User: The target is a bacterial DUF72 domain-containing protein. What site does the minibinder cover?

Target sequence: MVEFRHGSWTTDETFGLLRKLGVAYCSVDEPRLPNLPPPVVRVTAPIAYVRFHGRNRQKWWTHAEAWERYDSLYSEAELLEWVPRIRALADATQKCYAFFNNHARGQAAKNAQMLSQLLSTG

Starting binder: GPFSLDGAIVAPGDDLVVVQVTSNGRVQVLRLTDEQAERLAELYEEHDEEEIERLLEEVAAEQ

Predicted complex (target, then binder):
Amino acid sequence: MVEFRHGSWTTDETFGLLRKLGVAYCSVDEPRLPNLPPPVVRVTAPIAYVRFHGRNRQKWWTHAEAWERYDSLYSEAELLEWVPRIRALADATQKCYAFFNNHARGQAAKNAQMLSQLLSTG
Amino acid sequence: GPFSLDGAIVAPGDDLVVVQVTSNGRVQVLRLTDEQAERLAELYEEHDEEEIERLLEEVAAEQ
Repeated sequence: MVEFRHGSWTTDETFGLLRKLGVAYCSVDEPRLPNLPPPVVRVTAPIAYVRFHGRNRQKWWTHAEAWERYDSLYSEAELLEWVPRIRALADATQKCYAFFNNHARGQAAKNAQMLSQLLSTG
Repeated sequence: GPFSLDGAIVAPGDDLVVVQVTSNGRVQVLRLTDEQAERLAELYEEHDEEEIERLLEEVAAEQ
């Protein structure tokens, strides 16, 4: 699978190439800032992947340590935005894996449990 | 390049969890050991999707 770090790759040309190669596009959630990938979901392979980086706008470009960028906890409302997207990805593939990169203070594990509960209660 | 990961999948001392959702709607939380998380980070950097899925299915089977 592949995760892009720049929004310029978010094009139909890129997705067409990934489908041809059978390489999964990794959908991402991160702050809505210039040049960052938008939260586009696309199926390009039989397995789908999503990666959550947290929405820490304030520390995204300005921090002492790299981990501070990801020091963020998703709210229930923010994760609810992703529930229909993840269900659509899973329905259109064999399965969907969601990764949380906001590890500080156990926030990734907390958010993974929240997302699991939201997906299970649907 | 545009494929580089910043902030790596694994941070030292953190629990790494992955949510698996299957096409039939089953939901499972996969908890990785430090070794599994390190291996996943390596496979992610190499874009080795087949080995990523193999690792995650092994974790799912252990739980």

Advisor: The binder's first strand pairs with the target strand running from K95 to F99, while its helices and loops reach the surrounding surface. All structures and binding outcomes here are computed, and none is measured.

User: What happens with L30S and L56R? Binder L30 grazes target Y97, and L56, in the second helix, rests on target Y97 and F99.

Advisor: The mutant ranks far worse, so the start remains the working design. No reliable pose emerges. A charge against aromatic rings and a lost strand leucine could each be responsible.

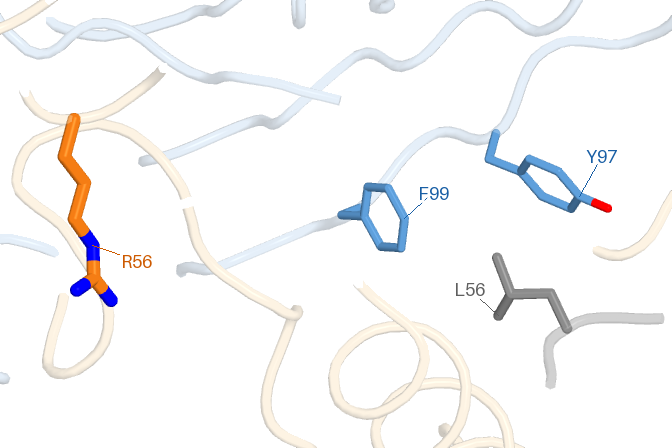
L56R overlaid on the earlier pose, with the old side chain gray, the new one orange, and target Y97 and F99 blue. The close-ups each come from a single predicted structure, whose polar contacts are dashed; the description keeps to bonds found in a majority of the models.

User: And D6E, D14N and E53K? Binder D6 forms salt bridges with target R5 and R69, D14 skims target H103, and E53 meets target I47 and pairs with K95.

Advisor: This ranks far lower and cannot be placed with confidence. Lysine facing target K95 plausibly turns attraction into repulsion, though the loop edits may contribute.

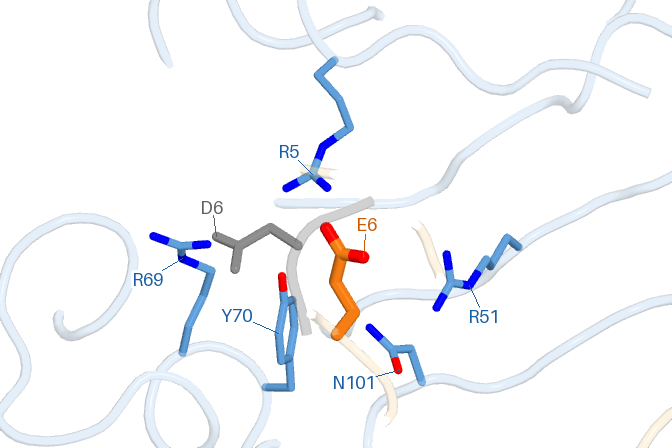
D6E overlaid on the earlier pose, near target R5 and R69.

User: What about I9V with E49L? Binder I9's backbone hydrogen-bonds to target H103. E49 bonds to the backbone of target M1 and A24 and touches target Y49.

Advisor: It is a much poorer predicted binder. V9 only brushes target H103, L49 only brushes target M1, and binder D6 loses its bridge to target R69. Loosening at several points may explain the drop.

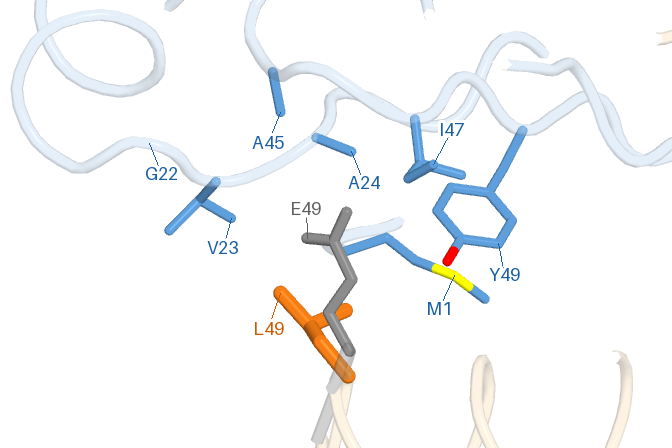
E49L beside target M1, A24 and Y49.

User: How do V10P and Q20F fare? Binder V10 hardly reaches target H103, while Q20, on the first strand, lies against target Y97 and hydrogen-bonds to it.

Advisor: The mutant ranks far worse. P10 contacts target H103 and F20 covers target K95 and Y97, but the hydrogen bond is gone, as is binder S23's backbone bond to target Q94. The added packing apparently cannot replace these polar links.

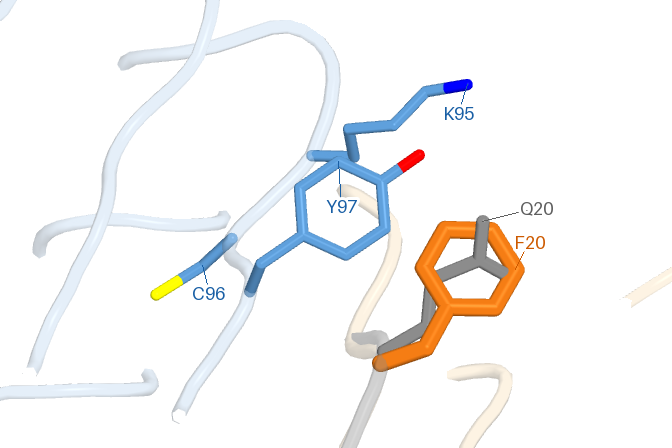
Q20F with target K95, C96 and Y97.

User: Consider V21I and I52W. Binder V21 pairs with target C96 and sits against I86 and A90; I52, in the second helix, touches target M1.

Advisor: Together they rank far lower. I21 adds packing with target C96 and L119, and W52 with target Y49 and F99, yet binder L40 leaves that phenylalanine and binder Y44 and E49 lose hydrogen bonds. The extra bulk may displace its neighbors.

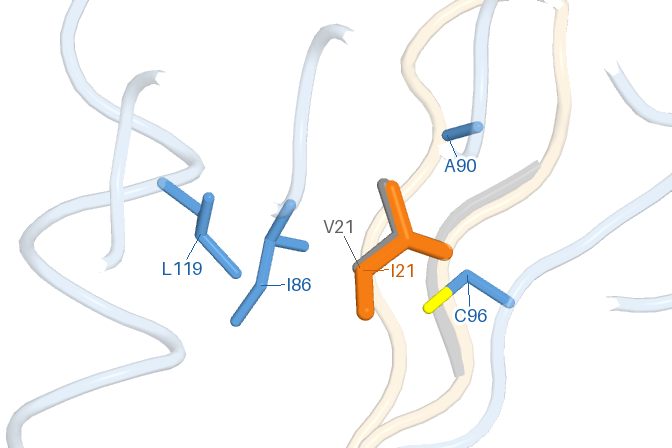
V21I among target I86, A90, C96 and L119.

User: What of D6R and Y44F? Binder D6 bridges to target R5 and R69. Y44, in the first helix, contacts target M1, E3 and R51, hydrogen-bonding to that glutamate.

Advisor: This one ranks worse. R6 finds no stable partner, and F44 lies against target M1 and F99 with no hydroxyl to offer E3. Either loss of polar pairing could matter.

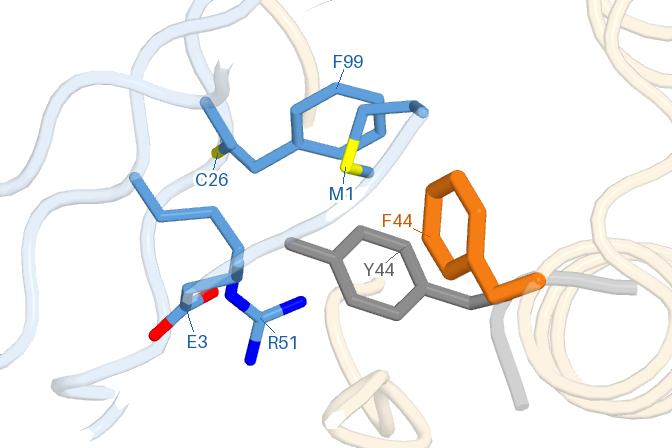
Y44F near target M1, E3, R51 and F99.

User: And the loop edits I9L and S23R? Binder I9 and S23 make backbone hydrogen bonds to target H103 and Q94, respectively.

Advisor: The mutant ranks better and becomes the working design. R23 keeps the bond to target Q94 and adds one to the backbone of target T93, while L9 has no lasting contact. Arginine's reach may secure the end of the paired strand, although neither edit is tested alone.

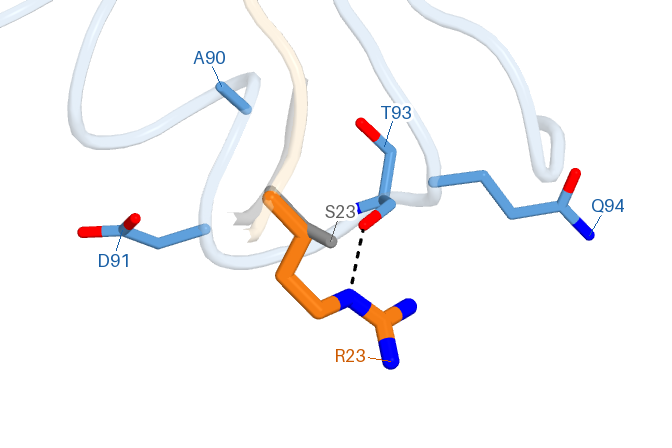
S23R beside target D91, T93 and Q94.

User: What do G7R, D14E and E53D do? Binder G7 lightly touches target R51, Y70 and N101, D14 skims target H103 and G106, and E53 meets target I47 and K95.

Advisor: They rank higher, and all three enter the working design. R7 forms salt bridges with target E3 and E30 and hydrogen bonds with R51 and H53, despite target R5's positive charge nearby. E14 bonds to target G106's backbone, and D53 keeps the bridge to target K95 while bonding to Y97. Any of these new polar contacts could account for the gain.

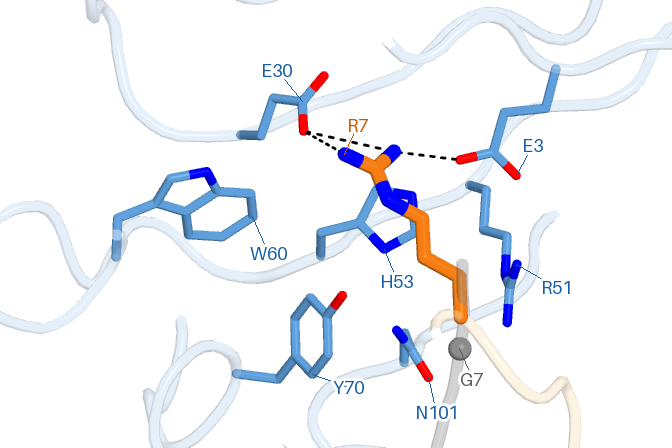
G7R among target E3, E30, R51 and H53.

User: How about F3A and V18I? Binder F3 rests on target V2, and V18, on the first strand, on target Y97 and F99.

Advisor: The ranking is about level, so the working design stays. A3 has no steady partner, and I18 touches the same rings. This suggests that the F3 contact is dispensable and that position 18 tolerates a slightly larger hydrophobic residue.

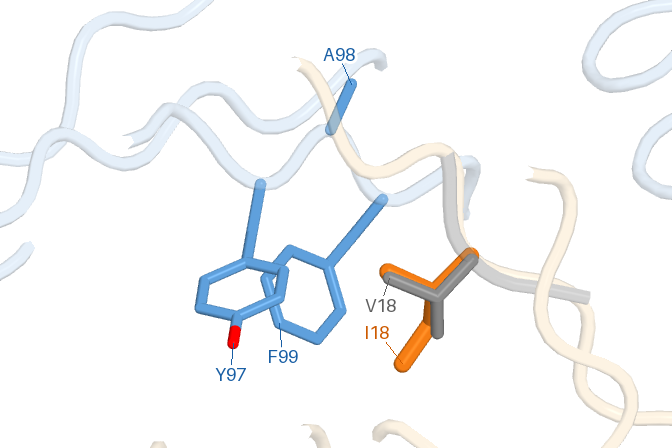
V18I against target Y97 and F99.

User: And A8Q with V18D? Binder A8's backbone bonds to target R51, and V18 sits on those same rings.

Advisor: That mutant ranks far worse, with no dependable pose. Burying a carboxylate against aromatic rings is a likely cost, though A8Q may share the blame.

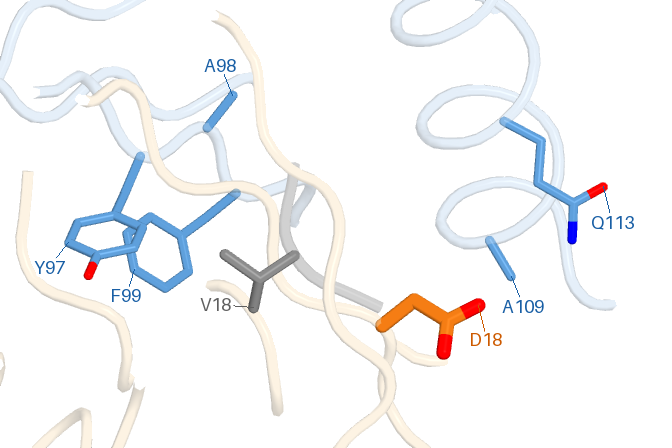
V18D overlaid on the earlier pose, near target Y97 and F99.

User: What follows from S4Q, V27D and E57L? Binder S4 touches target R5, V27 on the second strand meets target S116 and L119, and E57 bridges to target K95.

Advisor: The result is a poorer predicted binder. D27 gains a hydrogen bond to target S116, but Q4 loses contact, L57 cannot form the bridge, and binder D6 and R7 each lose a salt bridge. Weaker charge pairing may outweigh the new bond.

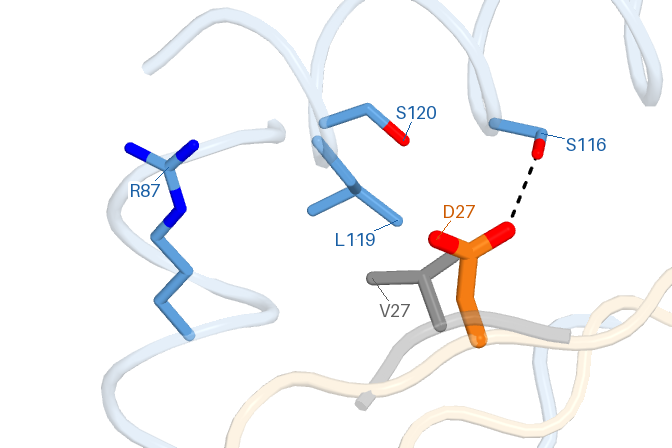
V27D beside target S116 and L119.

User: Take V19I, V27I and D53E. Binder V19 pairs with target A98 and touches A112 and S116, V27 meets target S116 and L119, and D53 engages target I47, K95 and Y97.

Advisor: The combination ranks lower. I19 adds target L115, I27 shifts toward target S120, E53 loses target Y97, and binder R7's salt bridges disappear. The shorter side chains may fit better, but their effects cannot be separated.

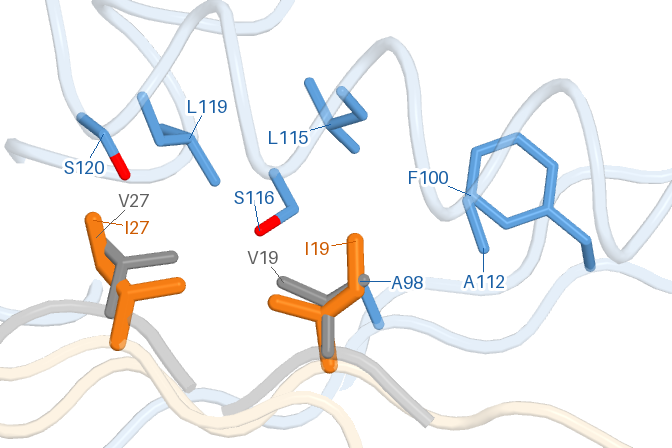
V19I and V27I with target A112, L115, L119 and S120.

User: What about R7Y, V19E and L56M? Binder R7 bridges to target E3 and E30, V19 lies against target A112 and S116, and L56 against target Y97.

Advisor: This ranks far worse and yields no trustworthy pose. A charge in the largely nonpolar surroundings of position 19 is a plausible cause, though the other edits may add to it.

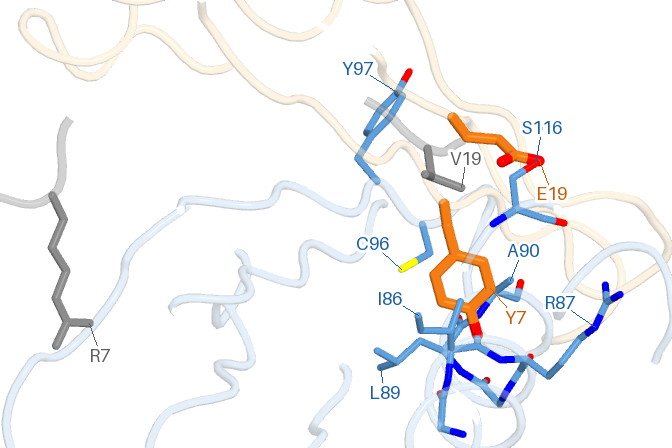
R7Y and V19E overlaid on the earlier pose, with target I86, C96, Y97 and S116.

User: And L9A, R23D and L30M? In the working design, binder L9 contacts target F99 and H103, R23 engages target D91, T93 and Q94, and L30 grazes target Y97.

Advisor: The mutant ranks much lower. A9 touches target Y70 instead, M30 settles on target Y97, and D23 retains only target Q94. Binder R7's bridges also go. Aspartate probably lacks the reach for target T93 and may be repelled by D91, but it is not tested alone.

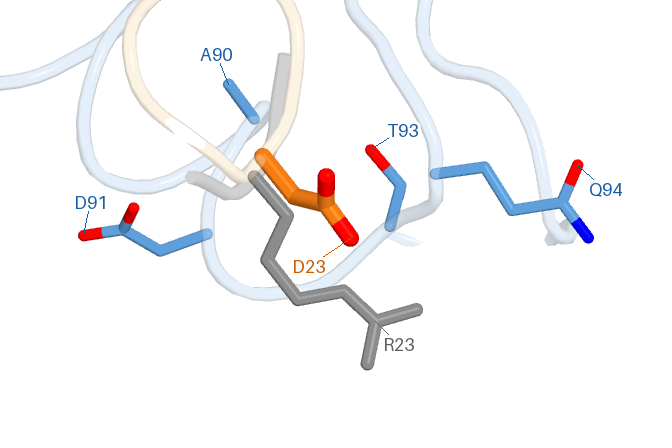
R23D near target D91, T93 and Q94.

User: How do H47G and E49A fare? Binder H47, between the helices, bonds to target M1's backbone, and E49 to the backbone of target M1 and A24.

Advisor: They give a better predicted binder, and both join the working design. G47 pairs backbone to backbone with target M1, while A49 rests on target M1 and Y49, bonding to the tyrosine through its backbone. Smaller residues may let this corner sit closer. Binder R7's salt bridges vanish here too, so they seem inessential.

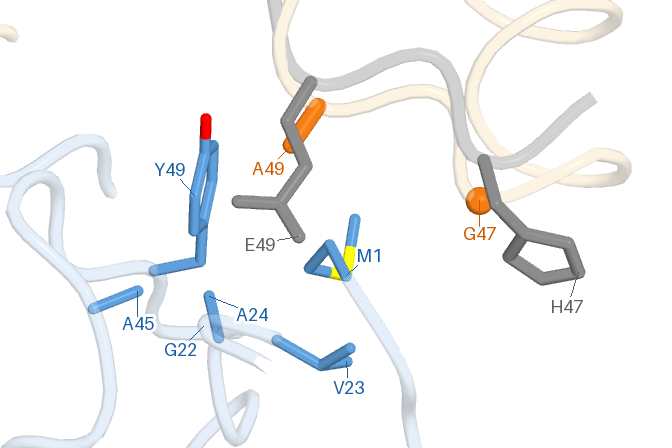
E49A and H47G beside target M1, A24 and Y49.

User: What happens with V19F and T22F on the first strand? Binder V19 pairs with target A98 and touches A112; T22 skims target A90, Q94 and K95.

Advisor: The mutant ranks far worse. F19 reaches target F100 and L115, and F22 brushes target A90, but the pose shifts. Binder V18 loses its packing and Q20 its hydrogen bond with target Y97, and R23 unpairs from target Q94. The bulky rings may lever the strand out of place.

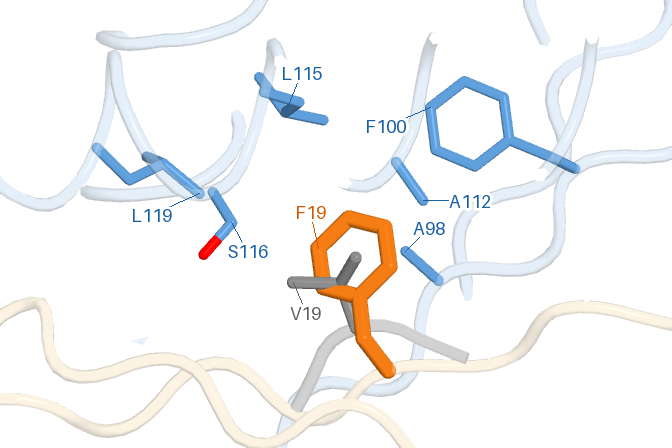
V19F among target A98, F100, A112 and L115.

User: Which design is best overall?

Advisor: The one carrying G7R, I9L, D14E, S23R, H47G, E49A and E53D, which ranks far better than the start and has a confidently predicted interface.

Its sequence: GPFSLDRALVAPGEDLVVVQVTRNGRVQVLRLTDEQAERLAELYEEGDAEEIDRLLEEVAAEQ

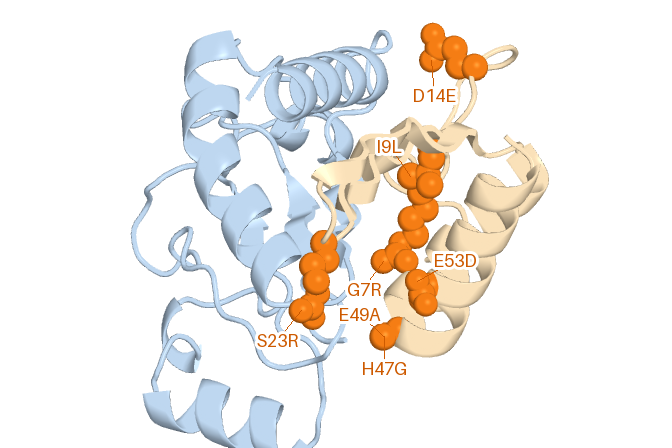
The final complex, with the target pale blue, the binder pale orange, and side chains that differ from the start as orange spheres.

User: What does this target want from a binder?

Advisor: The predictions favor a strand paired with target C96 and A98, with compact hydrophobic residues at binder positions 17, 19 and 21, and at 27 alongside, facing the target's helices. Target Y97 and F99 suit nonpolar cover from binder V18, L40 and L56.

Around that core, they favor polar partners: binder Q20 and D53 for target Y97, D53 and E57 for target K95, Y44 for target E3, and R23 near target D91 and Q94. Small residues at binder positions 47 and 49 suit the corner by target M1.

Because the edits come in groups, these preferences are inferences. The predictions argue against charges at binder positions 18, 19 and 56, charge reversal at 23 or 53, and added bulk at 19 to 22, where extra packing repeatedly comes with lost hydrogen bonds.